The target was serine acetyltransferase from Bacteroidota.

Target sequence: MKMFRKSKEDLIALKTVYNIPFIVAILSNRGWHALFVYRLSHFFWKIKIPIISMILTRIIHVIYAIDIDFKCKIEGGVIIIHGVGLVIGKGVEVKKGTIIYHQVTLGEKGSGVNDGYPQIGNNVILGSGAKLFGDIHIGNNSVVGPNVVLTRSLEDSKLVKFGFSSYEIKDK

Starting minibinder sequence: SAFLEGMHKFTMHILDKSFGVAREEKDPELRARAIKALEAAKAEAEDVHRRGGSAADYMIVLAMAYQAMMNN

Predicted complex (target, then binder):
């Protein structure tokens, strides 16, 4: 039972954190499906058959609107919640225990300064809509809040959230 | 059948590509483990072909190759 170890660790994470039974996740959990297919696509790329990697990545992109580059490195025990609109770039690394919500972007800046891809530590929570760019490190046990745009590294156990101005409620 | 012969050829191609990549591994312990696991997978693929095995048998061999290359 060492076959598909990382995909099994993803199931264990879903069971441990969200109490989702293995059979329910295998049959219906879109985040788990996307990770499983990503792990297959990564295998084909590692053995130098990238055309299959490209097809597999395209299929998940079309059916779930989830765009995980097959060259990225995602450890076992990662959870994707909802997944729609997720973009994970080729140089990204994601470590065990991390939870990634929908509409997250992990990419390069494209500016040449601190260019590269985010490195996500263990047990990180990336809130819905978070945008992380560049060669930055997100420390273990940190939380990046919803819709935060982050271009600098975080130490372990940090919370980053968007500070909002108040809104106005007026009589029409 | 033509389909099962195609699965055999595909499986052998995957194994050949996997061996090529495994031989390039710089860590000698990881390289030896991958090669040993791939040799077991190749022996199984040859046995499946010899005995006229099923598509499911080839899927098991492909899973062995996946494990050899992905579980280090």
């Amino acid at each position: 039972m060492k076959m598909f170890r990382k995909s099994k660790e993803d199931l264990i994470a879903l069971k441990t954190v969200y109490n989702i039974p293995f059979i329910v996740a295998i049959l219906s959990n879109r985040g788990w499906h996307a990770l499983f297919v990503y792990r297959l696509s990564h295998f084909f790329w590692k053995i130098k058959i990238p055309i299959i990697s490209m097809i597999l990545t395209r299929i998940i992109h079309v059916i779930y609107a989830i765009d995980i580059d097959f060259k990225c490195k995602i450890e076992g025990g990662v959870i994707i919640i909802h997944g729609v609109g997720l973009v994970i770039g080729k140089g990204v690394e994601v470590k065990k225990g991390t939870i990634i919500y929908h509409q997250v972007t992990l990419g390069e800046k494209g500016s040449g300064v601190n260019d590269g891809y985010p490195q996500i530590g263990n047990n990180v929570i990336l809130g819905s809509g978070a945008k992380l760019f560049g060669d930055i490190h997100i420390g273990n046990n940190s939380v990046v809040g919803p819709n935060v745009v982050l271009t600098r590294s975080l130490e372990d156990s940090k919370l980053v959230k968007f500070g909002f101005s108040s809104y106005e409620i007026k009589d029409k | 059948s033509a389909f099962l012969e195609g699965m055999h050829k595909f499986t052998m191609h995957i194994l050949d590509k996997s061996f090529g990549v495994a031989r390039e591994e710089k860590d000698p312990e990881l390289r030896a483990r991958a090669i040993k696991a791939l040799e077991a997978a190749k022996a199984e693929a040859e046995d499946v072909h010899r005995r006229g095995g099923s598509a499911a048998d080839y899927m098991i061999v492909l899973a062995m190759a996946y494990q050899a290359m992905m579980n280090n």

Every structure and binding outcome described here was computed, and none was measured.

## Mutant 1: positions 24 and 66

The starting binder served as the template, the design to be edited and compared against. Swapping glutamate 24 to aspartate and tyrosine 66 to serine weakened the predicted interaction. Glu24 had formed a salt bridge with the target's Lys48, while Tyr66 had rested against its Phe4, Leu40 and Phe43. The mutant could not be placed reliably on the target, and either the shorter acid or the missing ring may have been responsible.

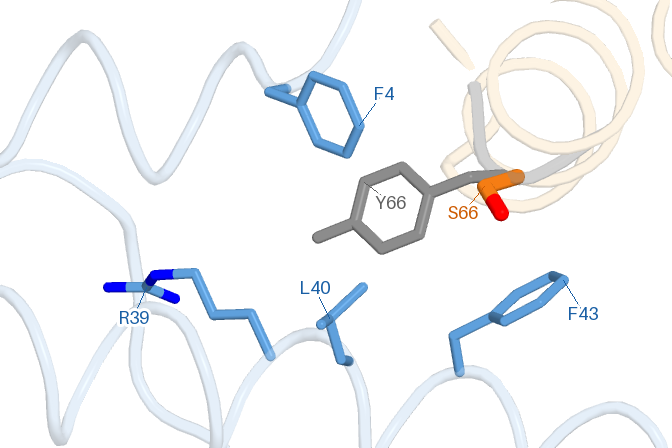
Tyrosine 66 to serine, overlaid on the template's pose, with the old side chain gray, the new one orange and target residues Phe4, Arg39, Leu40 and Phe43 blue. In every panel, a dashed line is a polar contact in that particular model; the discussion ignores those that don't recur across predictions.

## Mutant 2: positions 21 and 67

Applied together, valine 21 to tyrosine and glutamine 67 to phenylalanine were predicted to be detrimental to binding. Val21, on helix 1, had touched the target's Ile47 and Lys48, and Gln67, on helix 3, its Lys2 and Met3. No dependable arrangement emerged for the mutant. Either new ring might have crowded the interface.

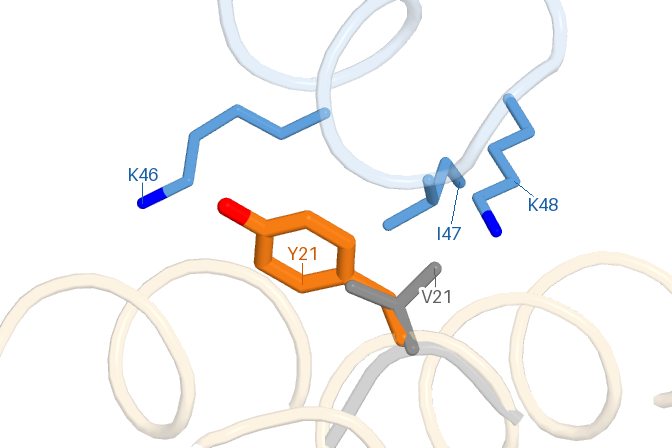
Valine 21 to tyrosine, overlaid on the template's pose, with target Lys46, Ile47 and Lys48.

## Mutant 3: position 18

For the serine 18 to glutamine mutant, the computed strength of binding shrank. Ser18, on helix 1, had only grazed the target's Phe43 and Ile47. The new contacts were uncertain, but a longer polar side chain may have fitted poorly beside these hydrophobic residues.

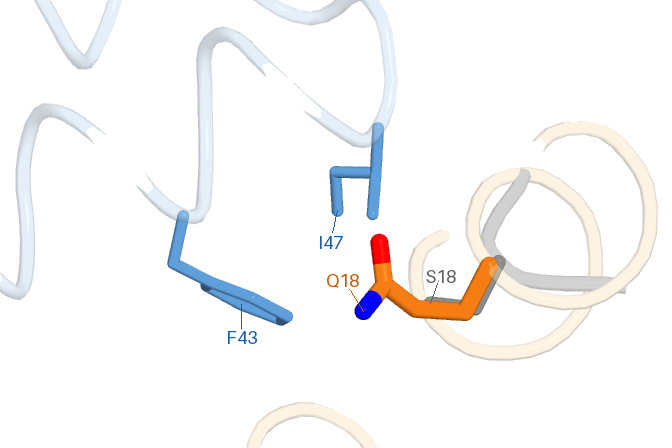
Serine 18 to glutamine, overlaid on the template's pose, with target Phe43 and Ile47.

## Mutant 4: position 24

Once glutamate 24 to isoleucine was introduced, the design became a weaker binder in the prediction, with no well-defined position on the target. Uncharged isoleucine could not replace glutamate's salt bridge to the target's Lys48, which plausibly contributed to the decline.

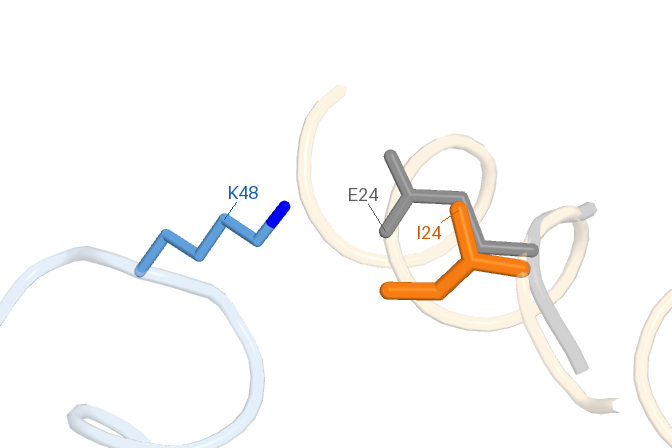
Glutamate 24 to isoleucine, overlaid on the template's pose, with target Lys48.

## Mutant 5: position 70

Predicted binding, given methionine 70 to asparagine, dropped. Met70, on helix 3, had lain against the target's His42 and Phe43. The mutant's placement was unreliable, but a short, polar amide probably covered those rings less well than methionine's long, nonpolar chain.

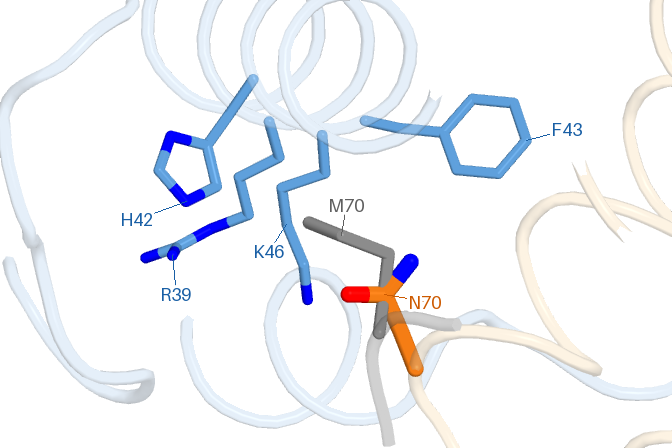
Methionine 70 to asparagine, with target Arg39, His42, Phe43 and Lys46.

## Mutant 6: positions 18 and 64

The thing to know about serine 18 to valine with methionine 64 to tyrosine is that the pair weakened the modelled interaction. Ser18 had brushed the target's Phe43 and Ile47, and Met64 its Met3. Both swaps added bulk where room may have been limited, but without a trustworthy complex neither could be singled out.

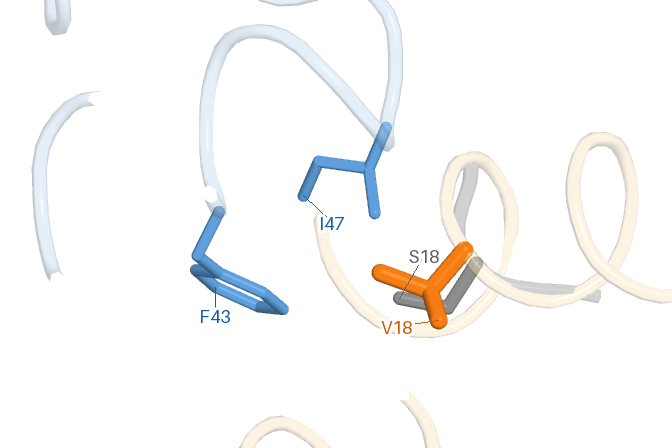
Serine 18 to valine, overlaid on the template's pose, with target Phe43 and Ile47.

## Mutant 7: position 66

Applied alone, tyrosine 66 to glutamine was predicted to harm binding. The tyrosine ring had offered a broad face to the target's hydrophobic Phe4, Leu40 and Phe43, whereas glutamine's contacts could not be established. Like serine in mutant 1, glutamine lacked a ring, suggesting that this patch preferred a large aromatic partner.

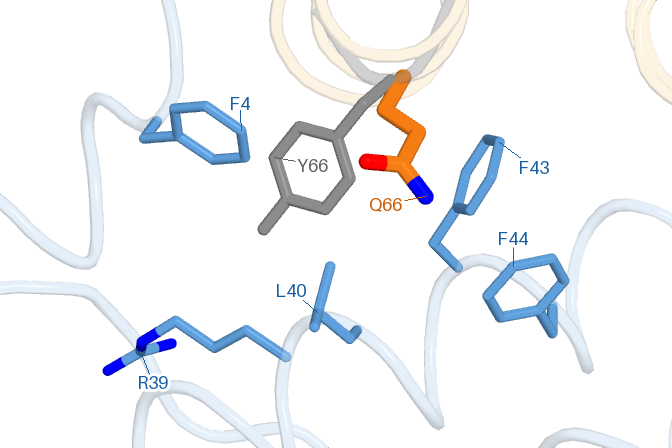
Tyrosine 66 to glutamine, overlaid on the template's pose, with target Phe4, Leu40, Phe43 and Phe44.

## Mutant 8: position 70

For the methionine 70 to isoleucine mutant, the expected strength of binding fell, and the docking became uncertain. Hydrophobicity alone was apparently insufficient here. Both isoleucine and asparagine lacked the reach and flexibility that may have let methionine settle against the target's His42 and Phe43.

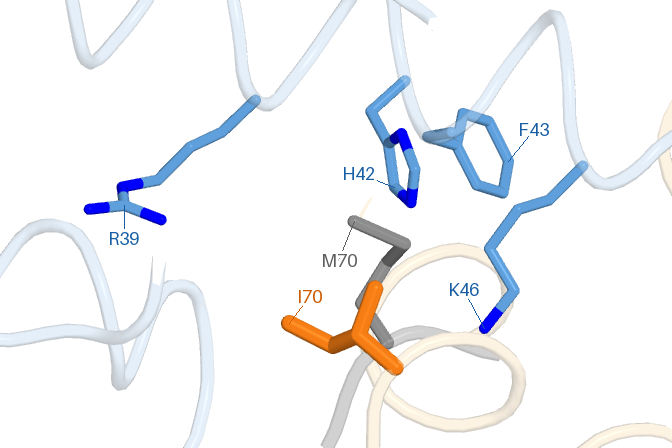
Methionine 70 to isoleucine, overlaid on the template's pose, with target Arg39, His42, Phe43 and Lys46.

## Mutant 9: position 17

Once lysine 17 to tyrosine was introduced, the design was predicted to bind more weakly. Lys17, on helix 1, had stretched along the target's Ile47, Lys48 and Ile49. A rigid ring may have followed that surface less easily than lysine's flexible chain, although no reliable complex was available to show this.

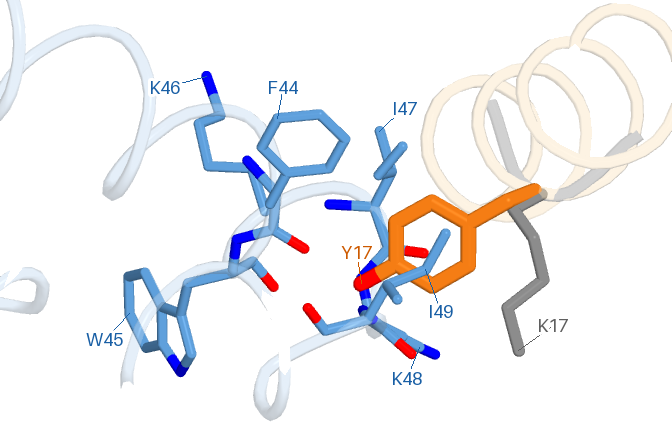
Lysine 17 to tyrosine, overlaid on the template's pose, with target residues Phe44 through Ile49.

## Mutant 10: position 67

Computed binding, given glutamine 67 to alanine, rose sharply. Gln67 had contacted the target's Lys2 and Met3 and hydrogen-bonded to the Met3 backbone, whereas Ala67 kept only the packing against Met3. The contacts alone therefore did not explain the gain. Small, helix-favoring alanine may have steadied helix 3 or left more room for the target's N-terminal loop. This mutant became the template.

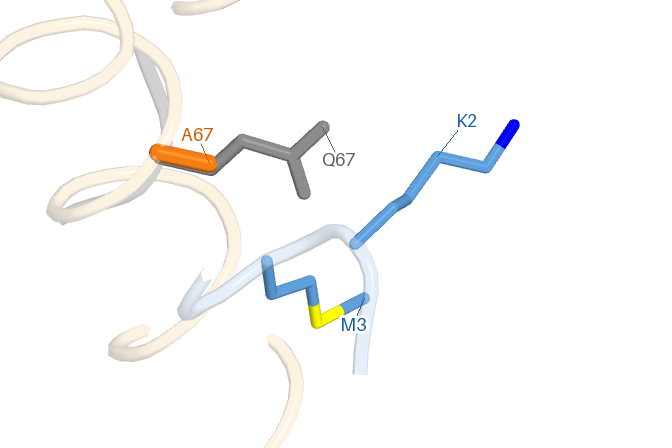
Glutamine 67 to alanine, with target Lys2 and Met3.

## Mutant 11: position 14

The main point about isoleucine 14 to valine is that it strengthened the predicted interaction. Ile14, on helix 1, had met the target's Phe43, Phe44 and Ile47. Val14 kept Phe43 and Ile47 but lost Phe44, and the binder's Glu24 lost its salt bridge to target Lys48. These losses did not account for the improvement, though the smaller side chain perhaps let the helix sit more comfortably. Val14 joined Ala67 in the template.

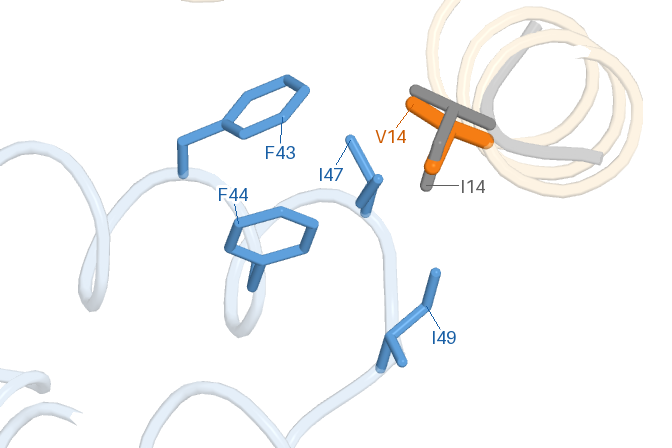
Isoleucine 14 to valine, with target Phe43, Phe44, Ile47 and Ile49.

## Mutant 12: position 34

Applied to this template, alanine 34 to arginine was predicted to be detrimental to binding. Ala34, on helix 2, had made no consistent contact with the target. Arg34 brought a positive charge near the target's Lys46, so repulsion was the likely cause. The template kept alanine.

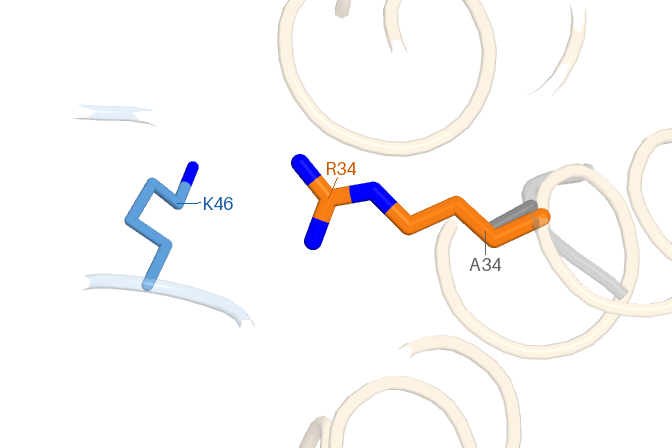
Alanine 34 to arginine, with target Lys46.

## Mutant 13: position 71

For the asparagine 71 to tyrosine mutant, the modelled strength of binding shrank greatly. Asn71, in the loop after helix 3, had hydrogen-bonded to the target's backbone at Lys2 and Met3. Tyr71 instead made a backbone hydrogen bond with the target's Arg5. The compact amide had probably secured the target's N-terminal loop in a way the bulky ring could not, and the swap was discarded.

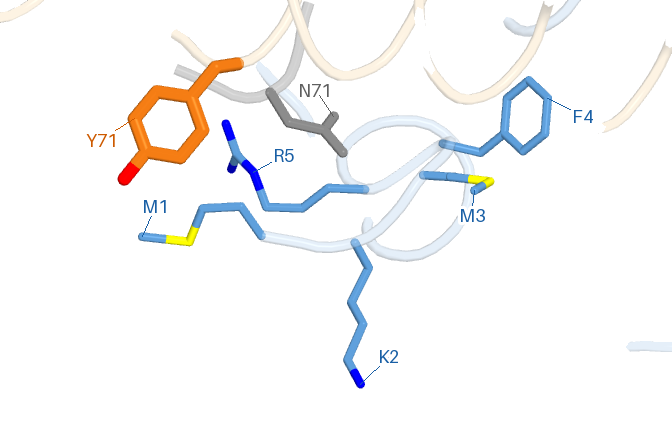
Asparagine 71 to tyrosine, with target residues Met1 through Arg5.

## Mutant 14: positions 60 and 67

Once isoleucine 60 to methionine and alanine 67 to serine were introduced, the design became a tighter binder in the prediction. On helix 3, Ile60 had scarcely reached the target's Met3, but Met60 nestled against it, and Ser67 preserved alanine's contact there. The binder's Met64 also engaged Met3, and its Glu24 regained the salt bridge to target Lys48. Fuller enclosure of Met3 may have helped, although neither swap could be credited separately. Both entered the template.

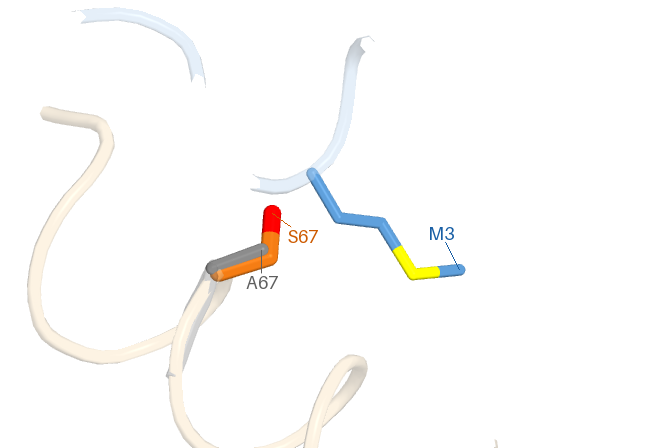
Alanine 67 to serine, with target Met3.

## Mutant 15: positions 13 and 18

Predicted binding, given histidine 13 to tyrosine and serine 18 to isoleucine, dropped steeply. On helix 1, His13 had lightly touched the target's Ile49, and Ser18 its Phe43 and Ile47. The mutant had no convincing placement and was not kept. Crowding at position 18 would agree with mutants 3 and 6, but Tyr13 could also have contributed.

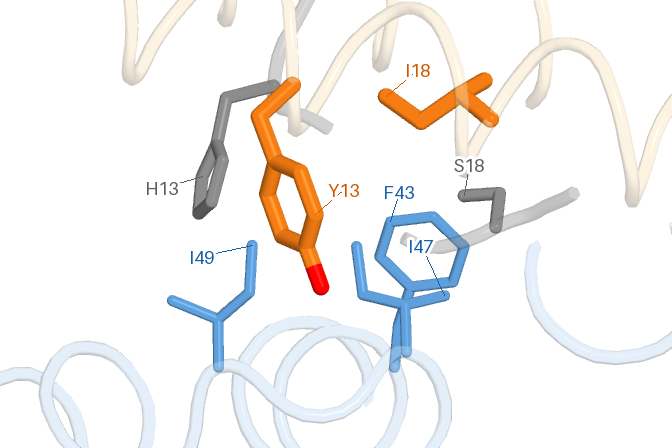
Histidine 13 to tyrosine and serine 18 to isoleucine, with target Phe43, Ile47 and Ile49.

## What the predictions favored

The best design was mutant 14, which carried Val14, Met60 and Ser67 and was predicted to bind far better than the starting binder.

Final sequence: SAFLEGMHKFTMHVLDKSFGVAREEKDPELRARAIKALEAAKAEAEDVHRRGGSAADYMMVLAMAYSAMMNN

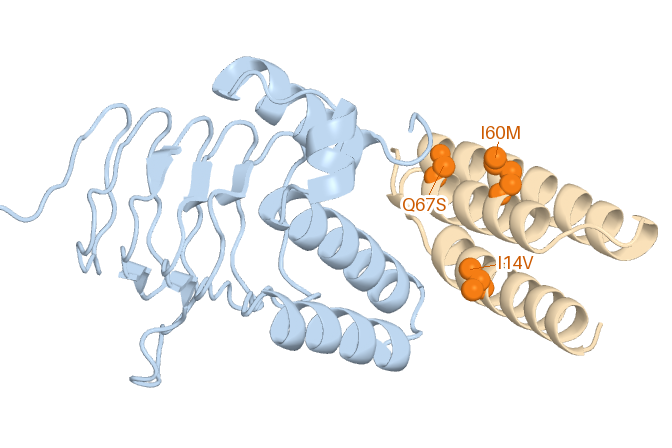
The whole final complex, with the target pale blue, the binder pale orange and side chains that differ from the start as orange spheres.

The predictions favored a binder that covered the target's hydrophobic surface with helices 1 and 3. On helix 1, Phe10 met the target's Phe44 and Ile52, while a compact Val14, a flexible Lys17 and Val21 gathered around its Ile47. An acidic Glu24 suited target Lys48, although one improvement came without that salt bridge.

On helix 3, the preferred side chains were an aromatic Tyr66 against the target's Phe4, Leu40 and Phe43, and a long, pliable Met70 against its His42 and Phe43. The binder's Met69 added packing against target Phe43 and Ile47 and a backbone hydrogen bond to Lys46. Around the target's Met3, the best arrangement combined Met60, Ala63 and Met64 with a small residue at 67, followed by the Asn71 amide bonding to the target's backbone.

The predictions argued against enlarging the binder's Ser18, placing tyrosine at 17 or 71, removing the acid at 24 or the ring at 66, shortening Met70, and bringing a positive charge near the target's Lys46.